# Shaping a minibinder around a tryptophan on a zinc-finger domain

Let's begin with a tryptophan. It sits on a target helix, in a site that also offers histidines, arginines and a short strand. Our target is the zinc-finger domain-containing ESCO N-acetyltransferase protein from Cystobacterineae, possibly just one domain of it.

Target sequence: MYDNYIPSSVRCSTCDLGYAPADAGDRRWHATYHARVDKLAVRLGRRPAGRREQERQKDEGDQLLRHGATLDEKLRGADLVLTALYDREVLHCLHRARPGQTPSFTSFLLTVDLAAVVGQEVAPHVLRQHGLCARGPTEERHWEEPRAVTQPGSLHGA

Starting 66-residue minibinder: MFEYIDFSKYTEEEIKKILEEKVKAGKFHYQLVSFMLEDYLWAIKDEEAYKNLLEFFEKVFKESRK

The structures and outcomes you will meet were all computed, and none was measured. Each design was compared with the parent, meaning the best design up to that point.

At the start, the binder's second helix lay across the site, with Q31 against the target's W29. The binder's N-terminal loop and third helix supplied flanking contacts. Every change below was made in the binder.

## S34D+E58L

S34D+E58L was predicted to be strongly deleterious. The binder's S34, on the second helix, had rested against target G18, while E58, on the third, only grazed target P7 and S9. The new design could not be placed reliably, so we cannot say which change was responsible.

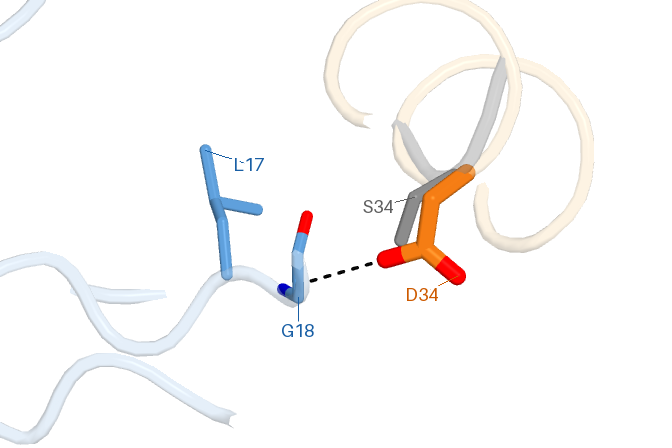
S34D near target L17 and G18, with the old side chain gray, the new one orange and target residues blue. Only one of the repeated predictions is pictured each time, with dashes for its possible hydrogen bonds; the text goes by what most predictions agree on, which may be fewer bonds.

## Y30R+E38D

With Y30R+E38D, the modelled interaction got weaker. The binder's Y30 had covered target G18, Y19 and A20 and hydrogen-bonded to S9 and, through backbone, D26. Arginine kept only A20. The shorter D38 retained the salt bridge to target R11, so I suspect the missing ring mattered more.

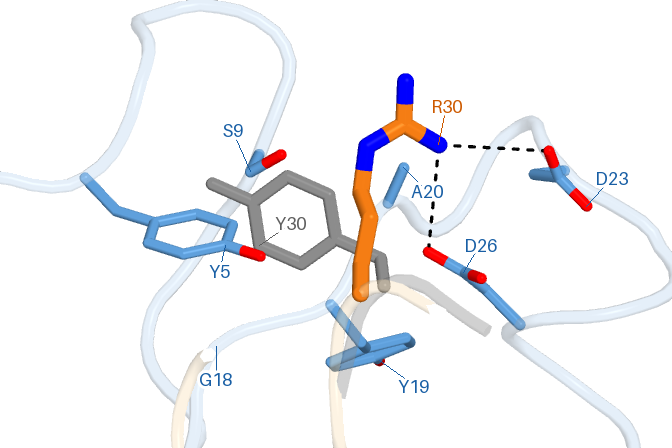
Y30R with target S9, G18, Y19, A20 and D26.

## Y30R+E55M

Y30R+E55M was expected to give a weaker binder. Here arginine covered target G18 through A20 and formed a salt bridge with D26, but lacked the bond to S9. Binder position 55 had no lasting contact before or after. A charge pair apparently could not replace the tyrosine.

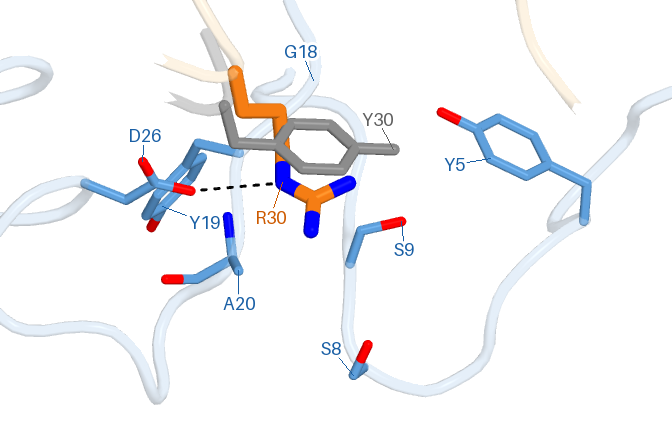
Y30R beside target S9, G18, Y19, A20 and D26.

## D39F

D39F was predicted to be deleterious. On the binder's second helix, D39 had formed salt bridges with target R51 and R88 and a hydrogen bond with H92. Phenylalanine merely leaned on R88. This positively charged patch probably needs an acidic partner.

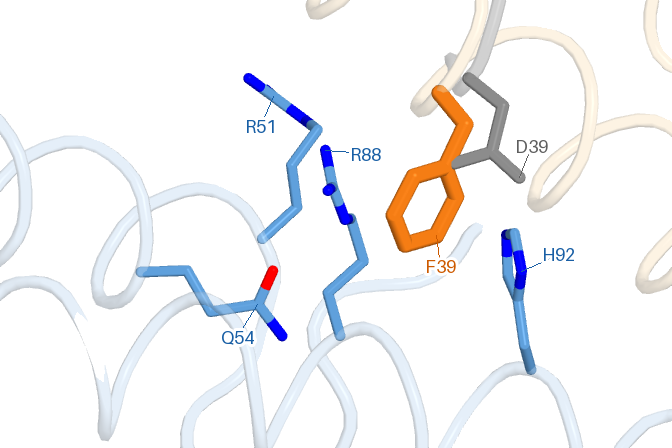
D39F among target R51, Q54, R88 and H92.

## Y30N

The modelled interaction weakened with Y30N, and no reliable placement emerged. Asparagine can hydrogen-bond, but it presumably lacks the broad surface with which tyrosine covered the target's strand and adjoining loop.

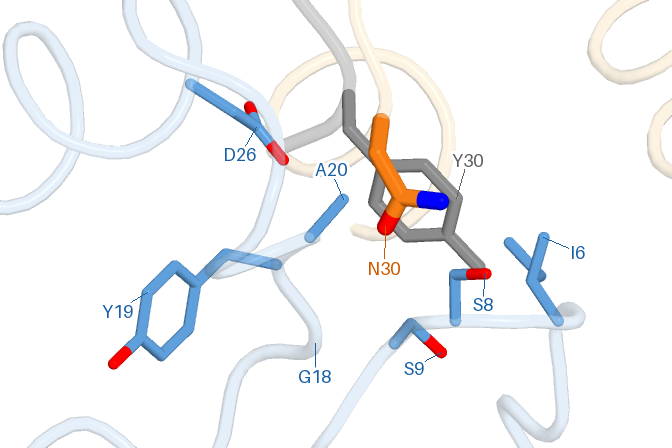
Y30N near target S9, G18, Y19, A20 and D26.

## S34Q

S34Q was predicted to be neutral, and the parent stayed. Glutamine touched target G18 just as serine had, and its extra length found no new partner.

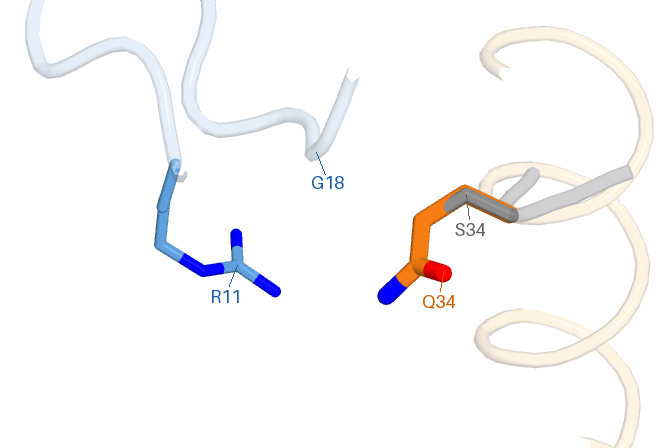
S34Q with target R11 and G18.

## Q31H

Q31H left the modelled interaction about the same and was not kept. The binder's glutamine had nestled against target L17, Y19 and W29 and hydrogen-bonded to H30. Histidine moved that bond to target W29 and added contact with Y33, while the backbone bond to D26 held. Touching more residues brought no evident gain.

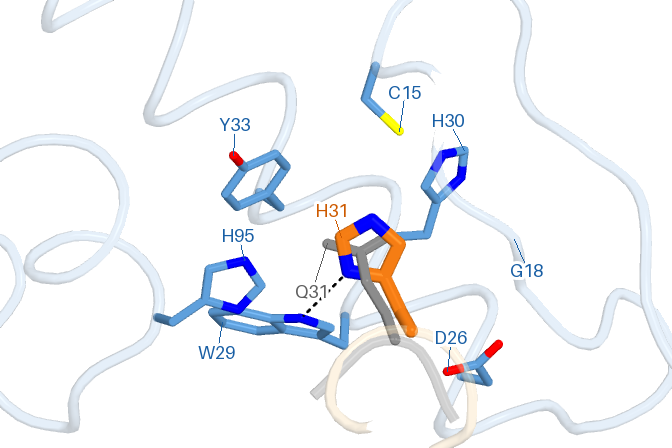
Q31H among target D26, W29, H30 and Y33.

## F35Y

F35Y was expected to be a much stronger binder, and it became the parent. Midway along the binder's second helix, phenylalanine had lain against target L17, H92 and H95. Tyrosine kept both histidines, traded L17 for R51 and hydrogen-bonded to H92. Notice how small the chemical difference is: a hydroxyl, which likely suits these polar surroundings while the ring preserves the packing.

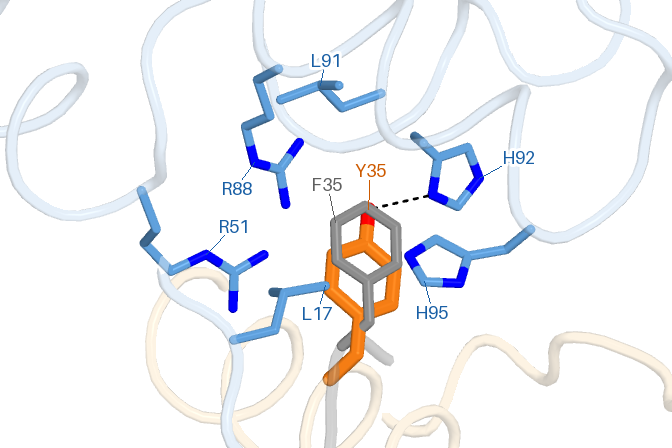
F35Y with target L17, R51, H92 and H95.

## S34Y

The prediction for S34Y was neutral, so it was not carried forward. The binder's serine now only brushed target G18, whereas tyrosine lay against both G18 and S9. There seemed to be room for a ring, but little reward.

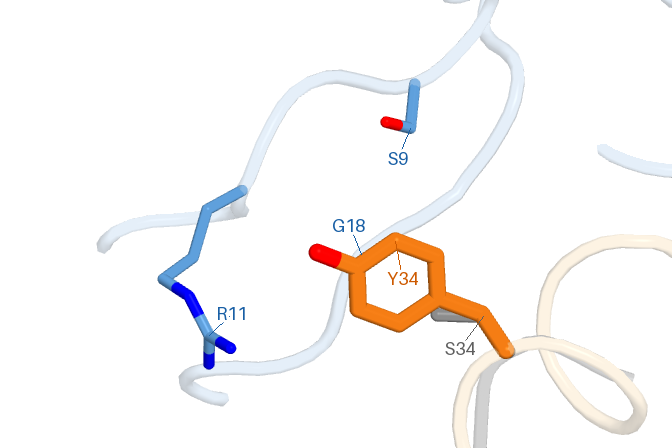
S34Y beside target S9, R11 and G18.

## F2Y+S34Y

F2Y+S34Y made the modelled interaction weaker. In the binder's N-terminal loop, either ring at position 2 only skimmed the target around H95. The binder's Y34 hydrogen-bonded to target R11, while its E38 lost a salt bridge with R51. Since S34Y alone was neutral, suspicion falls on F2Y or the combination.

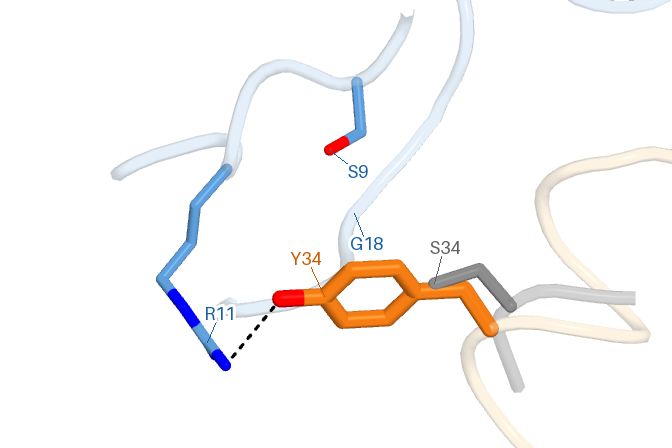
S34Y with target S9, R11 and G18.

## Y35H+K62F

Y35H+K62F was predicted to be highly deleterious. The binder's H35 still touched the target histidines, but hydrogen-bonded to H95 instead of H92 and left R51 for L17. On the third helix, F62 settled against target S8 and A20, where lysine had made only glancing contacts. The binder also shifted, so we cannot divide the blame.

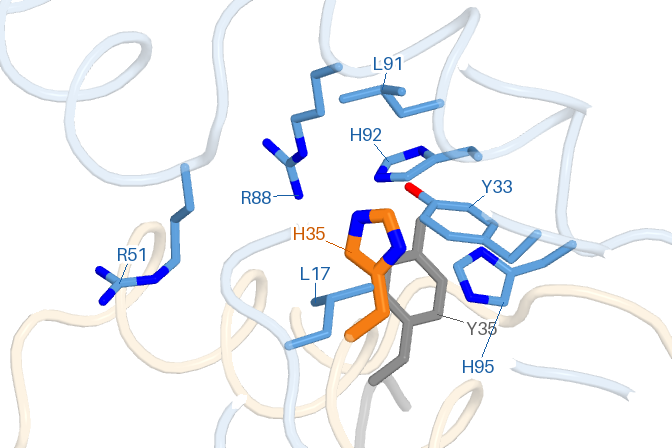
Y35H among target L17, R51, H92 and H95.

## F61W

With F61W, the modelled interaction became far weaker. From the binder's third helix, phenylalanine had reached target S8, A20 and D23, but tryptophan kept only D23. The binder's Y35 also lost its hydrogen bond to H92. The larger ring probably fitted poorly against these loops.

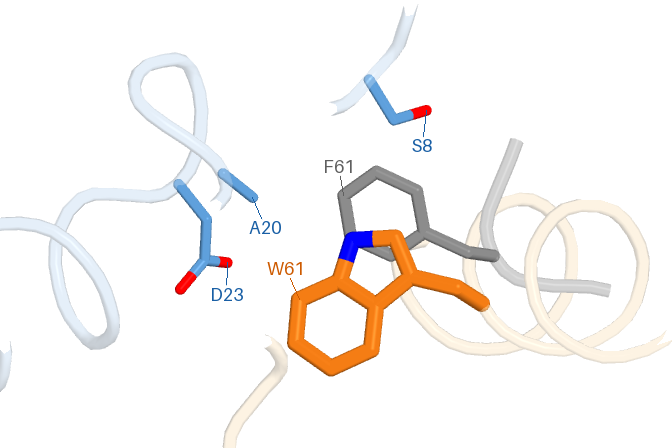
F61W near target S8, A20 and D23.

## A43K

A43K was expected to be a much weaker binder. This second-helix alanine had made no consistent target contact, but lysine brought a positive charge close to target R88. Repulsion is the likely explanation, and it shows how a position outside the interface can still matter.

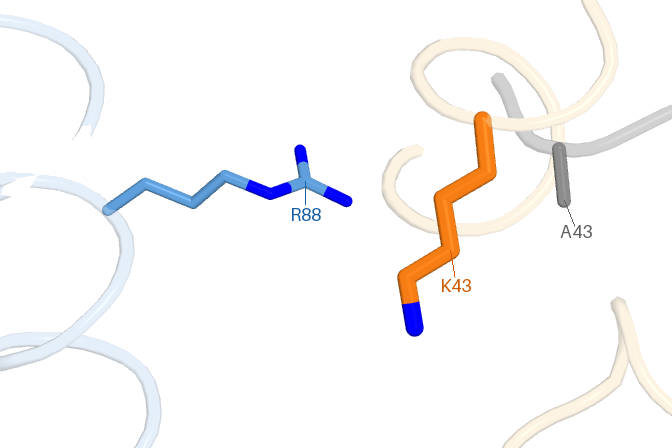
A43K beside target R88.

## Y4D+Y35N

The predicted effect of Y4D+Y35N was severely deleterious. In the binder's loop, position 4 exchanged ring contact with target H92 for a salt bridge with R96. The binder's N35 touched target L17 and hydrogen-bonded to R51, but left both histidines. New polar bonds apparently did not make up for removing the rings together.

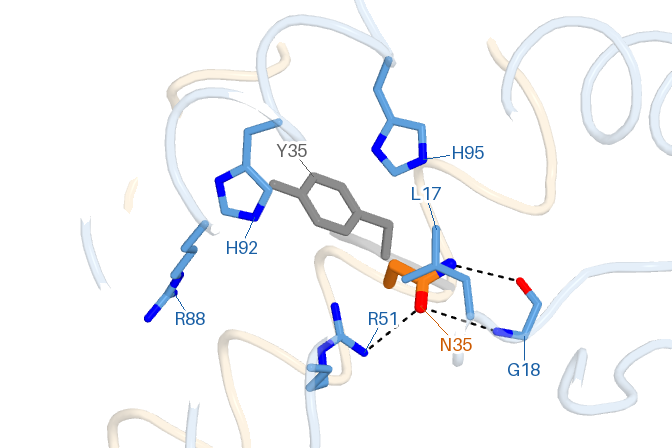
Y35N with target L17, R51, H92 and H95.

## F2Y+E58D

F2Y+E58D weakened the modelled interaction. The binder's Y2 rested on target A97, where phenylalanine had only grazed H95. D58 kept glutamate's hydrogen bonding to target S8 and added a bond to Y5. These contacts do not explain the decline.

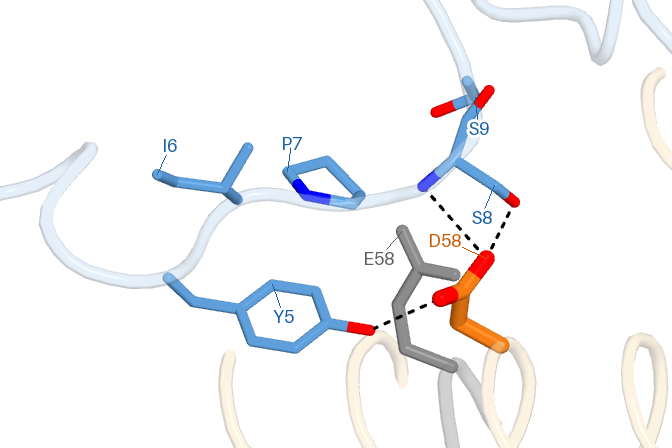
E58D along target Y5, P7, S8 and S9.

## H29Y+Q31S

H29Y+Q31S was predicted to be beneficial and became the parent. In the loop before the binder's second helix, H29 had touched only target W29, while tyrosine spread across G25, D26 and W29. The small S31 gave up target L17 and Y19 but added a hydrogen bond to D26 and kept one to H30.

The binder's F2 also settled onto target W29, although the contact of its Y35 with R51 and that residue's earlier bond to H92 were lost. The pair may fit the tryptophan's helix more closely, but neither change was tried alone.

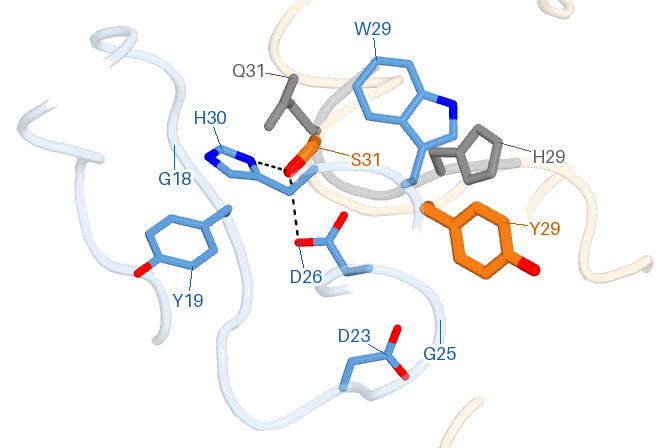
Q31S and H29Y with target G25, D26, W29 and H30.

## S31M+F61W

A far weaker binder was expected from S31M+F61W. Methionine reached target L17, Y19 and Y33 but gave up serine's side-chain bonds to D26 and H30. W61 again lost target A20, and the binder shifted. F61W had already been costly alone, so methionine's share is uncertain.

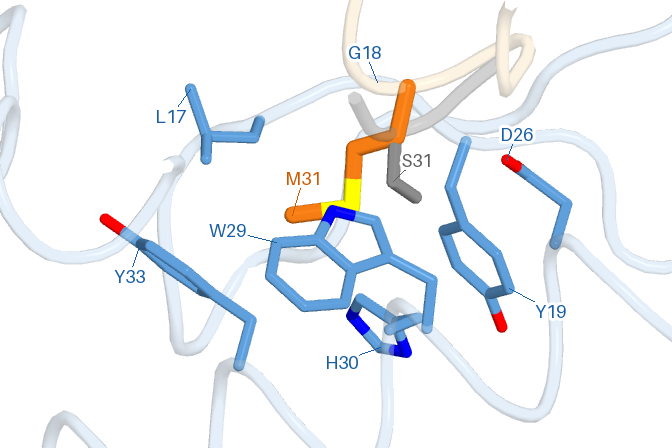
S31M among target L17, Y19, D26, W29, H30 and Y33.

## S31M+L32P

The modelled interaction got much weaker with S31M+L32P. Methionine again traded hydrogen bonds for nonpolar contact, while proline touched target W29 as leucine had. Proline lacks a backbone NH and may have disturbed the binder's helix, but the changes cannot be separated.

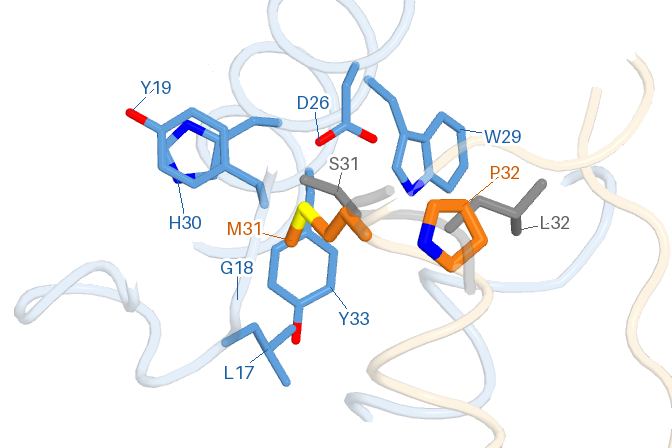
S31M and L32P with target L17, D26, W29, H30 and Y33.

## F2Y

F2Y alone was predicted to be strongly deleterious. In this parent, the binder's F2 lay against target W29, L94 and H95, with a backbone hydrogen bond to H95. Tyrosine scarcely touched H95 and lost the rest. This largely nonpolar spot probably accommodates a hydroxyl poorly, which fits the earlier declines involving F2Y.

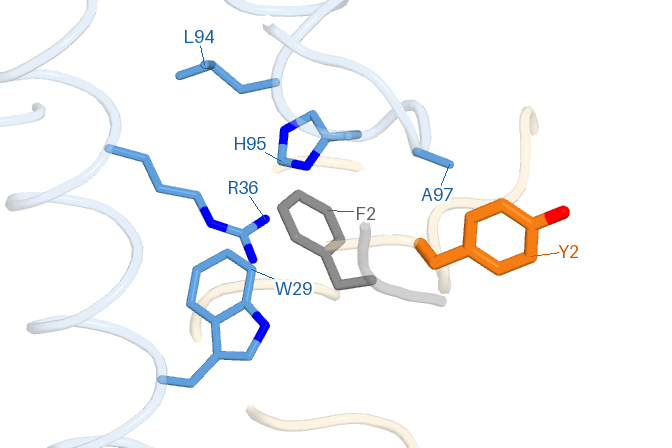
F2Y near target W29, L94, H95 and A97.

## F35Y+H29Y+Q31S

The best design carried F35Y+H29Y+Q31S. It was expected to be a much stronger binder than the start, and its interface was predicted with confidence.

Final sequence: MFEYIDFSKYTEEEIKKILEEKVKAGKFYYSLVSYMLEDYLWAIKDEEAYKNLLEFFEKVFKESRK

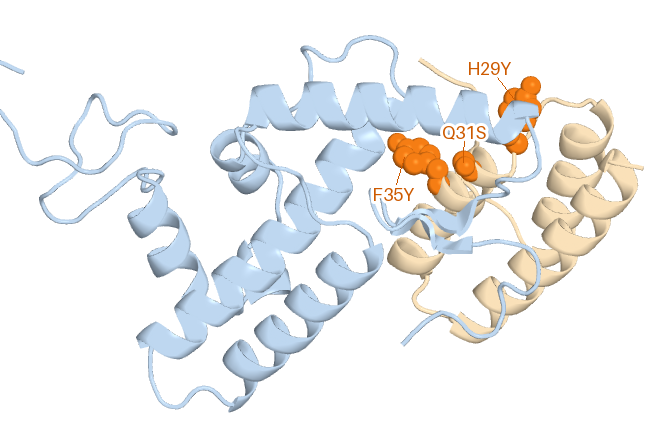
The final complex, with the target pale blue, the binder pale orange and side chains that differ from the start as orange spheres.

So what does this target want? The predictions favor aromatic rings, each matched to its surroundings. Binder Y35 belongs beside target H92 and H95, where the final model showed it hydrogen-bonding to the backbone around L91, H92 and H95. Binder Y30 covers the target's G18 to A20 stretch and bonds to S9. Positions 2 and 61 favor phenylalanine, the first against target W29 and L94, the second against A20 and D23.

Around the target's tryptophan, the predictions favor binder Y29 together with a small, hydrogen-bonding S31. Facing target R88, they favor an acid at binder position 39, with E38 alongside. Position 34 tolerated serine, glutamine or tyrosine.

They argue against a positive charge at binder position 43, a hydroxyl on the ring at 2, extra bulk at 61, and replacing the tyrosines at 30 or 35 with non-aromatic side chains.